Substitutions in a minibinder against a Rhodothermus marinus protein

The target is the DNA polymerase beta domain protein region from Rhodothermus marinus.

Target sequence: MPVVDFEAIGRVLARDPNVLAGWVFGSAREGTVRPGGDLDIGVLVEDPHAWDALAELRACLQEATGVDAIDLVVLNEAHPFLQFEAISGREVWCRDRERTLDFVVYVARAYEDAMILLQRGLRMGAQECCRASLLRDGEITRGLCDFILQVA

Starting binder sequence: GERLQKAIKRFGEAMEKYEKQAEKIQKLLEEFIEESKDISDEEYEELKKEHAEKMKSDFEKLEKFQEEPKKARKELEKAAKEELEEEKEEEEQ

A model of the two together, with the target as the first chain:
């Protein structure tokens, strides 16, 4: 299995002025990439729409690591679940510690908020089901709706 | 630093517990709804009592697990603030 050169990754990220911080996450965070596996690299950047710079960055990472299957994730606007997975990985570069730490705190809050929204969807789904049953079956389901709302 | 990384891990573990408990409750509600179709009133009342008692404990766990991520997130924020303050002090020396 190819060994991940975290220092080489860090040096590539350091040369790109668009990159504020970087993490290796997923299975590669432990130091190896399985045959046919991806090397997941998350970056916090200054301009998430610098398409040419990002494409060059990916190519440089492929060359430096010898891994063609690089999944370069721009974290700035990614879903909070993906953002959290990345920052919980192995940090390999940081240009601006304060902005990076602000991002980490933001991600933790965003991830928690996303889970709260998921839980609200669970409650709303239960309410819709109870409402549908009430329309079809009358009062038999009203007690369950009240119980669910009271308990939830 | 190491303190922040541990705080991130603890927060993630707390969030995972919360997520798994929410998924369990969703499955239990789906089971009740499906089982409650085309049964007698007497059967419905017995099924409701059984599911209500079963789910009571699960909802109590969900509420408890919701507090754990909040506490862990506050510790993560504290660790991040301390790390930044330590770096600023080193730069001033």
């Amino acid at each position: 299995m190819p060994v991940v050169d975290f220092e080489a990754i860090g040096r590539v990220l350091a040369r790109d002025p668009n990159v504020l911080a970087g993490w290796v996450f997923g299975s590669a965070r432990e130091g190896t990439v399985r045959p046919g596996g991806d090397l997941d690299i998350g970056v916090l950047v200054e301009d998430p729409h610098a398409w040419d710079a990002l494409a060059e960055l990916r190519a440089c990472l492929q060359e430096a690591t010898g891994v063609d299957a690089i999944d370069l994730v721009v974290l700035n606007e990614a879903h909070p679940f993906l953002q959290f997975e990345a920052i919980s990985g192995r940090e390999v570069w940081c240009r601006d510690r304060e902005r990076t730490l602000d991002f980490v705190v933001y991600v933790a809050r965003a991830y928690e908020d996303a889970m709260i929204l998921l839980q609200r969807g669970l409650r709303m789904g239960a309410q819709e089901c109870c409402r549908a049953s009430l329309l079809r079956d009358g009062e038999i389901t009203r007690g369950l709706c009240d119980f669910i709302l009271q308990v939830a | 630093g190491e303190r922040l990384q541990k705080a991130i891990k603890r927060f993630g573990e707390a969030m995972e517990k919360y997520e798994k408990q929410a998924e369990k409750i969703q499955k239990l509600l789906e089971e009740f709804i499906e089982e409650s179709k085309d049964i007698s009133d007497e059967e419905y009342e017995e099924l409701k009592k059984e599911h209500a008692e079963k789910m009571k404990s699960d909802f109590e766990k969900l509420e408890k697990f919701q507090e754990e991520p909040k506490k862990a997130r506050k510790e993560l924020e504290k660790a991040a603030k301390e790390e930044l303050e330590e770096e600023k002090e080193e730069e001033e020396q």

All structures here are predicted, and the effect of each substitution is inferred from a computed assessment of the interface rather than measured.

The first variant has glutamate in place of Gln26 and lysine in place of Pro69. It performs about as well in silico as the starting binder, which remains the parent sequence. Lys69 forms a salt bridge with target Glu112, which the proline only grazed, but the binder shifts and its positions 25 and 26 lose their packing against target Leu122. The gain and the losses may cancel.

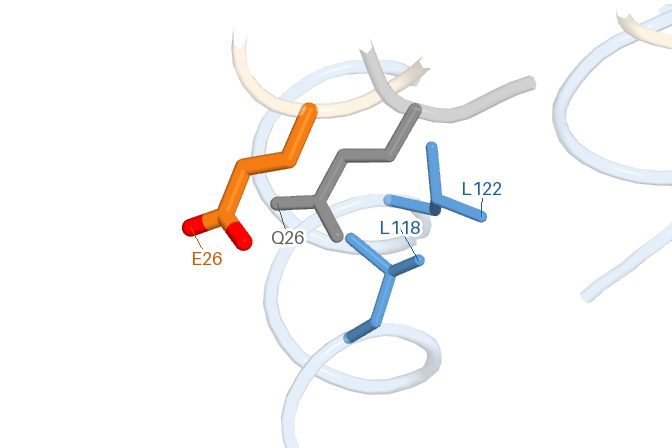
Glutamate (orange) in place of binder Gln26 (gray), with target Leu118 and Leu122 in blue. The close-ups each come from a single predicted structure, whose polar contacts are dashed; the text follows the consensus of the predictions, so the two can differ.

With methionine in place of Gly12 and phenylalanine in place of Met55, the modelled interface deteriorates. Met12 rests on target Phe84, which the glycine scarcely reached, while position 55 makes no lasting target contact in either form. The binder moves, perhaps to accommodate the added bulk.

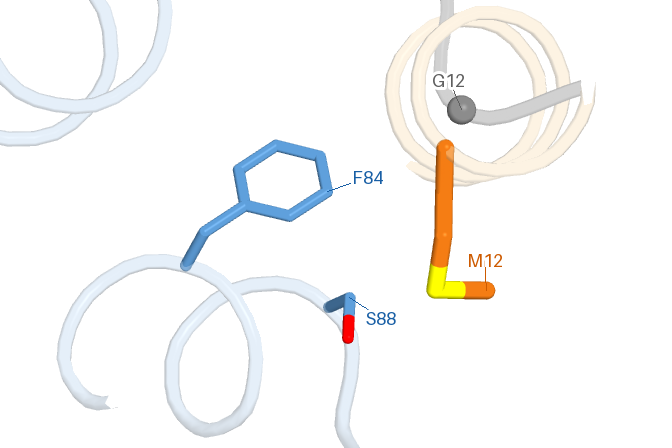
Methionine in place of binder Gly12, with target Phe84 and Ser88.

Valine in place of Phe59 and aspartate in place of Glu87 leave the modelled interface about as good as before. Val59 brushes target Arg123 and Ala126, and binder Ile25 loses target Leu122. Asp87 still lies against target Arg97, suggesting that a shorter acid serves there.

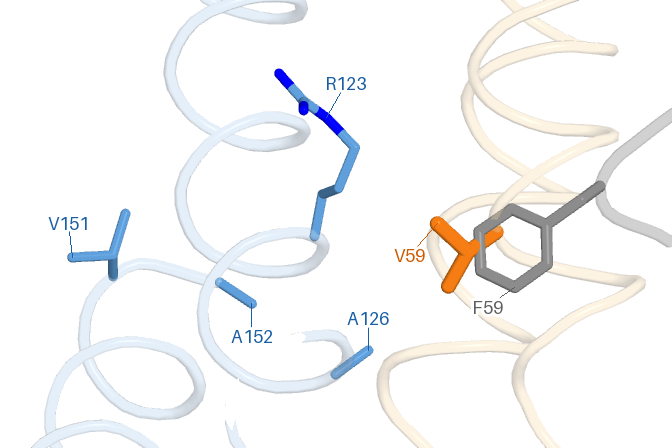
Valine in place of binder Phe59, with target Arg123, Ala126, Val151 and Ala152.

A variant with isoleucine in place of Phe11 and proline in place of Lys70 underperforms in silico. The phenylalanine ring spans target Phe84, Ala108, Tyr111 and Glu112, whereas isoleucine reaches only the aromatic pair. Pro70 sits more closely against target Glu112, but proline tends to distort helices, and the binder shifts. Either substitution could be responsible.

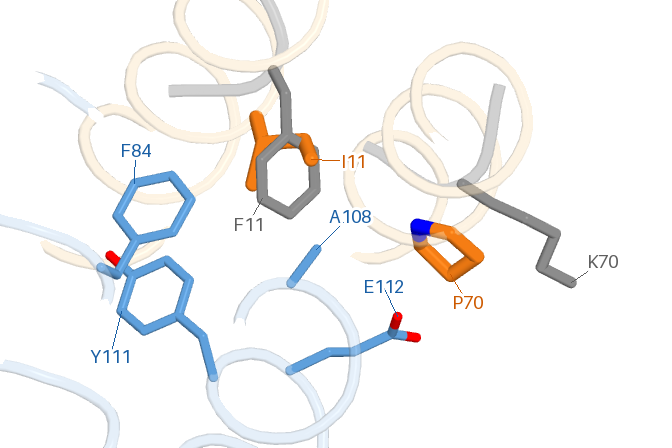
Isoleucine and proline in place of binder Phe11 and Lys70, with target Phe84, Ala108, Tyr111 and Glu112.

Arginine in place of Gln26, with leucine in place of Asp41, makes little difference in silico. The glutamine's packing against target Leu122 gives way to glancing contacts with Leu122 and Leu149, so it appears dispensable. Position 41 stays out of the interface.

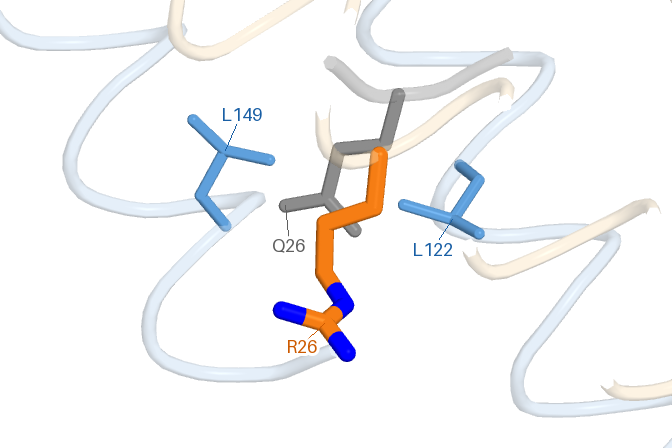
Arginine in place of binder Gln26, with target Leu122 and Leu149.

With aspartate in place of Pro69 and leucine in place of Ala80, the modelled interface deteriorates sharply. In the parent sequence, Pro69 lightly touches target Glu112, and Ala80 does the same at target Leu101 and Val105. The variant cannot be placed reliably, so its contacts are unknown. Repulsion between acids and crowding by leucine are both possible causes.

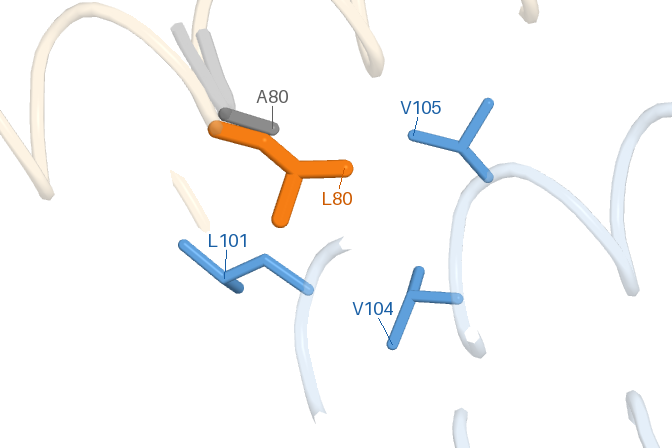
Leucine in place of binder Ala80, with target Leu101, Val104 and Val105.

A variant with methionine in place of Glu19 and histidine in place of Lys70 outperforms the parent sequence in silico. Met19 keeps the glutamate's contact with target Met115 and adds Leu118, a nonpolar patch that plausibly suits it better than an acid. His70 forms a hydrogen bond to target Glu112, which the lysine hardly met. Their contributions cannot be separated, and both pass into the new parent sequence.

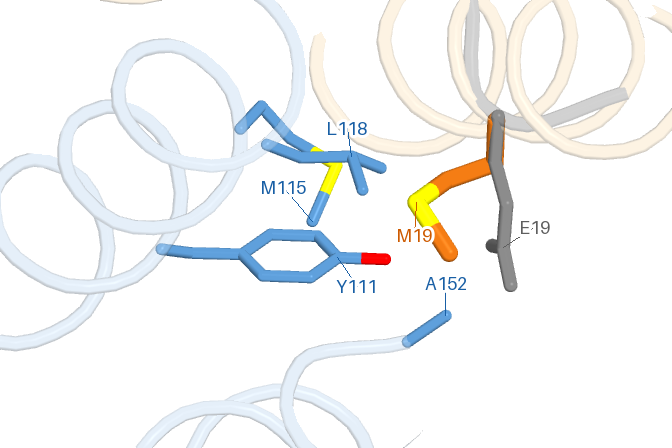
Methionine in place of binder Glu19, with target Tyr111, Met115, Leu118 and Ala152.

Phenylalanine in place of both Glu63 and Leu76 makes the modelled interface deteriorate greatly. Position 63 trades faint contacts with target Gln119 and Arg123 for packing against Ile148 and Val151, while position 76 moves from target Val105 to Val104, keeping Ala108. The rings may push the binder out of register: its Tyr18 loses a hydrogen bond to the backbone of target Met115, and its Phe59 leaves target Leu122 and Arg123.

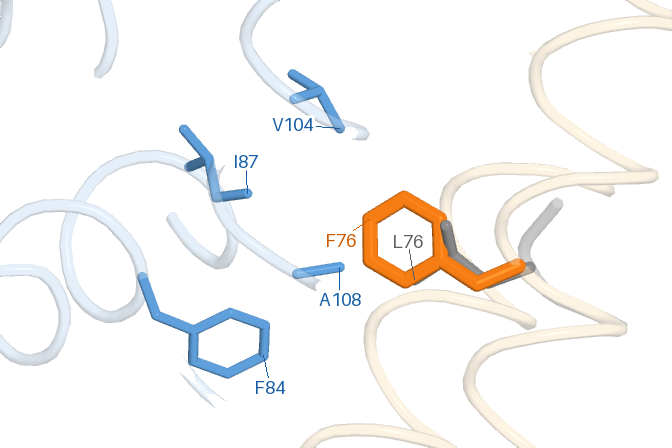
Phenylalanine in place of binder Leu76, with the old binder laid onto the new pose beside target Phe84, Ile87, Val104 and Ala108.

With asparagine in place of Gln26 and glutamine in place of Glu83, the variant roughly matches the parent sequence in silico. The binder shifts, taking position 26 from target Ile148 and Leu149 to Leu122. Gln83 keeps target Leu101 but gives up the salt bridge to Arg97. Binder Glu87 forms one instead, which may compensate.

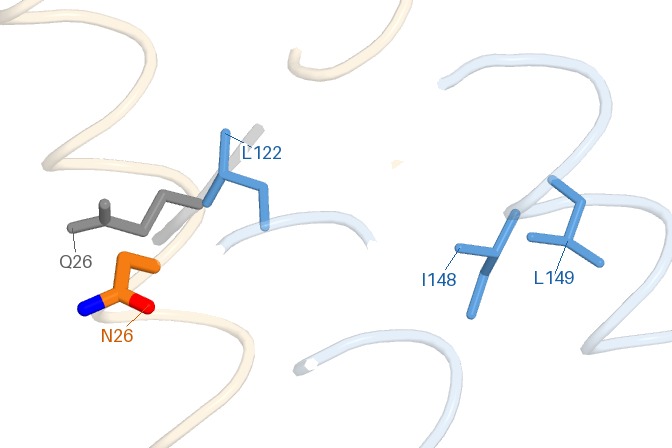
Asparagine in place of binder Gln26, with target Leu122, Ile148 and Leu149.

Alanine in place of Leu62 and tyrosine in place of Glu83 produce no clear change in silico. Position 62 loses target Gln119 and the binder shifts. Tyr83 lies against target Arg97 and Leu101, and its hydrogen bond to the arginine may stand in for the former salt bridge. The parent sequence is retained.

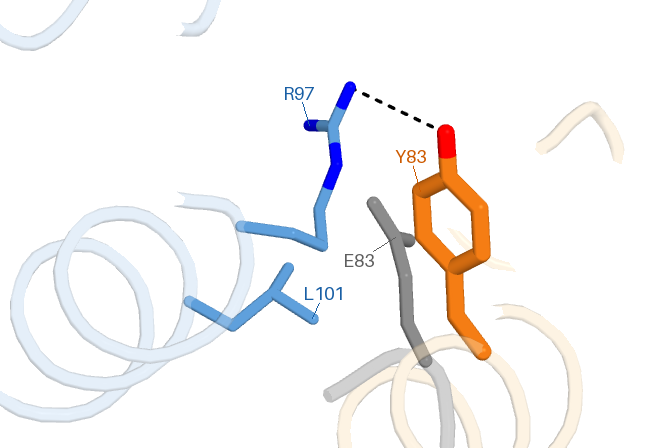
Tyrosine in place of binder Glu83, with target Arg97 and Leu101.

With glutamine in place of Leu29 and phenylalanine in place of Tyr44, the modelled interface improves. Gln29 keeps target Gly125 but loses Ala126. Phe44, lacking a hydroxyl, gives up hydrogen bonds to the backbone of target Cys129 and Ala132 and leaves the interface. Elsewhere, binder Met19 gains target Phe81 and binder Leu62 loses target Gln119. These changes, mostly losses, do not readily explain the result. Both substitutions join the parent sequence.

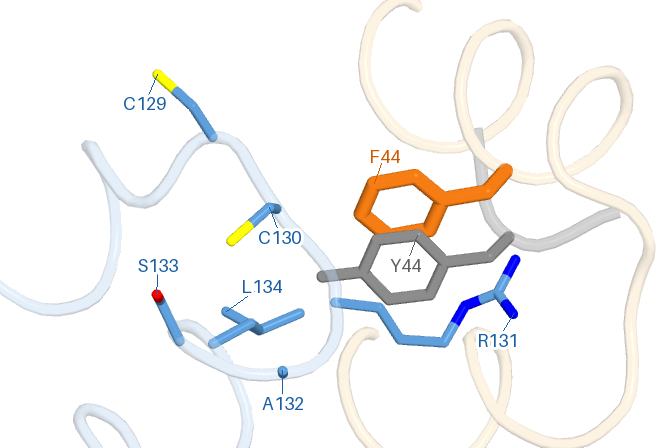
Phenylalanine in place of binder Tyr44, with target residues Cys129 through Leu134.

A variant with methionine in place of Phe11 and leucine in place of Ala80 underperforms by a wide margin in silico. Met11 retains target Phe84 and Ala108 but loses Tyr111 and Glu112, while Leu80 presses against target Leu101 and Val105, which alanine only skimmed. A flexible chain may be a poor replacement for the broad ring, or position 80 may have little room. Neither substitution is tested alone.

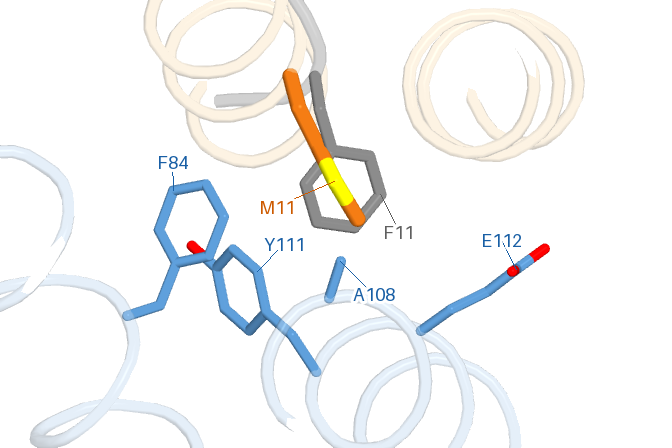
Methionine in place of binder Phe11, with target Phe84, Ala108, Tyr111 and Glu112.

Given alanine in place of Ile39 and glycine in place of Ala52, the modelled interface holds steady, and neither is kept. Ala39, in the binder's loop, gains a backbone hydrogen bond to target Arg131 without evident benefit. Position 52 has no persistent target contact before or after.

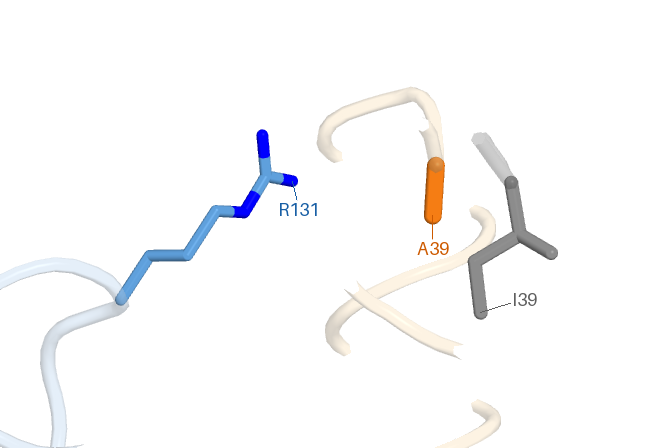
Alanine in place of binder Ile39, with target Arg131.

Tyrosine in place of Leu62, together with serine in place of Glu63, underperforms in silico. Position 62 exchanges a slight contact with target Leu122 for packing against Val151, and position 63 remains unengaged. Binder Tyr18 and Gln66 both lose hydrogen bonds to target Gln119, and binder Phe59 leaves target Leu122. These indirect losses probably outweigh the new contact.

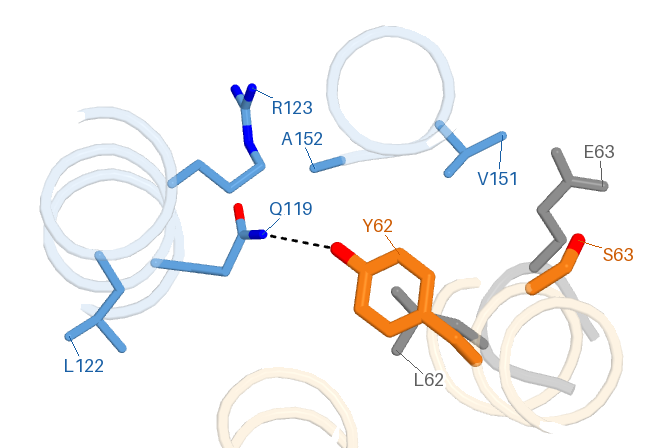
Tyrosine and serine in place of binder Leu62 and Glu63, with target Gln119, Leu122, Arg123 and Val151.

With isoleucine in place of both Glu77 and Glu87, the modelled interface deteriorates severely. The two positions still meet target Val105 and Arg97, respectively, but the salt bridge from Glu77 to target Arg109 disappears. Removing two acids that face arginines likely spoils the charge complementarity, even though packing survives.

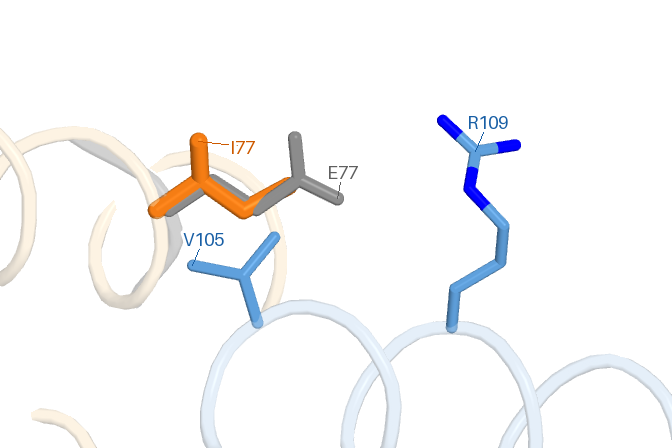
Isoleucine in place of binder Glu77, with target Val105 and Arg109.

A variant with tyrosine in place of Glu45 and phenylalanine in place of Leu76 underperforms in silico. Neither residue at position 45 engages the target, while Phe76 again trades target Val105 for Val104. Both variants carrying this ring fare worse, which suggests, without isolating the effect, that leucine fits better.

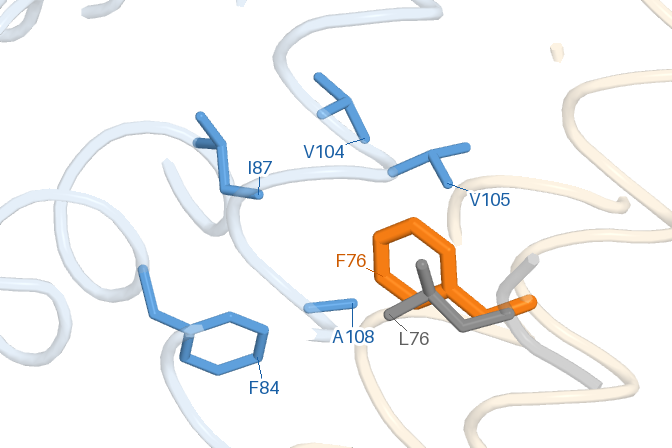
Phenylalanine in place of binder Leu76, with target Phe84, Ile87, Val104, Val105 and Ala108.

Serine in place of Glu63 and tyrosine in place of Lys88 are about neutral in silico and are not adopted. Position 63 still has no stable partner. Tyr88 turns a marginal contact with target Glu98 into a hydrogen bond, which apparently adds little.

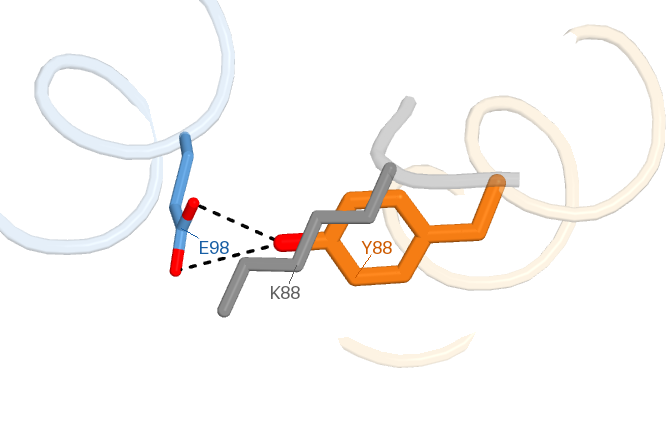
Tyrosine in place of binder Lys88, with target Glu98.

The best design overall carries Met19, Gln29, Phe44 and His70. It outperforms the starting binder in silico, and its interface is predicted with confidence.

Final binder sequence: GERLQKAIKRFGEAMEKYMKQAEKIQKLQEEFIEESKDISDEEFEELKKEHAEKMKSDFEKLEKFQEEPHKARKELEKAAKEELEEEKEEEEQ

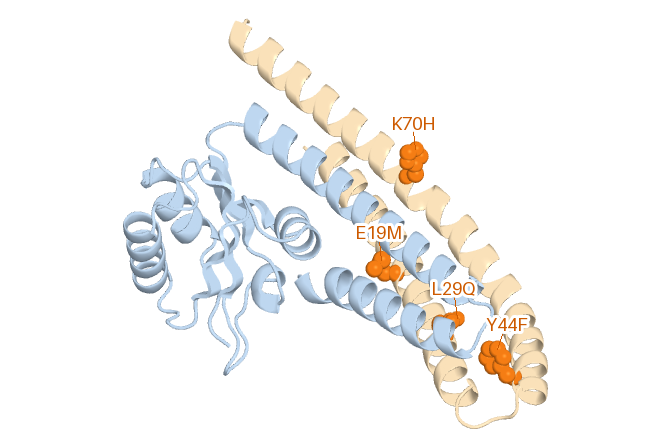
The final complex, with the target in pale blue, the binder in pale orange and the substituted side chains as orange spheres.

Against this target, the predictions favor a binder that covers the nonpolar helical surface and pairs with the charges beside it. On the binder's first helix, Ile8, Phe11 and Met15 supply hydrophobic packing around target Phe84, Tyr111 and Met115, with an aromatic ring apparently preferred at 11. Binder Met19 extends the patch to target Phe81 and Leu118, and is favored together with His70, a hydrogen bond partner for target Glu112. Binder Tyr18 and Gln66 offer polar groups to target Gln119, while binder Ile25 and Phe59 cover target Leu122. Binder Gln29 and Phe44 are also favored as a pair, for unclear reasons.

Along the binder's second helix, the preferred design keeps Arg73 opposite target Glu112, leucine at 76, a small residue at 80, and acids at 77 and 87 facing target Arg109 and Arg97. Binder positions 26 and 83 tolerate several polar side chains. Although every substitution is judged as part of a pair, the predictions argue against replacing binder Phe11, adding bulk at 12, 62, 76 or 80, placing an acid at 69 or proline at 70, and making both 77 and 87 nonpolar.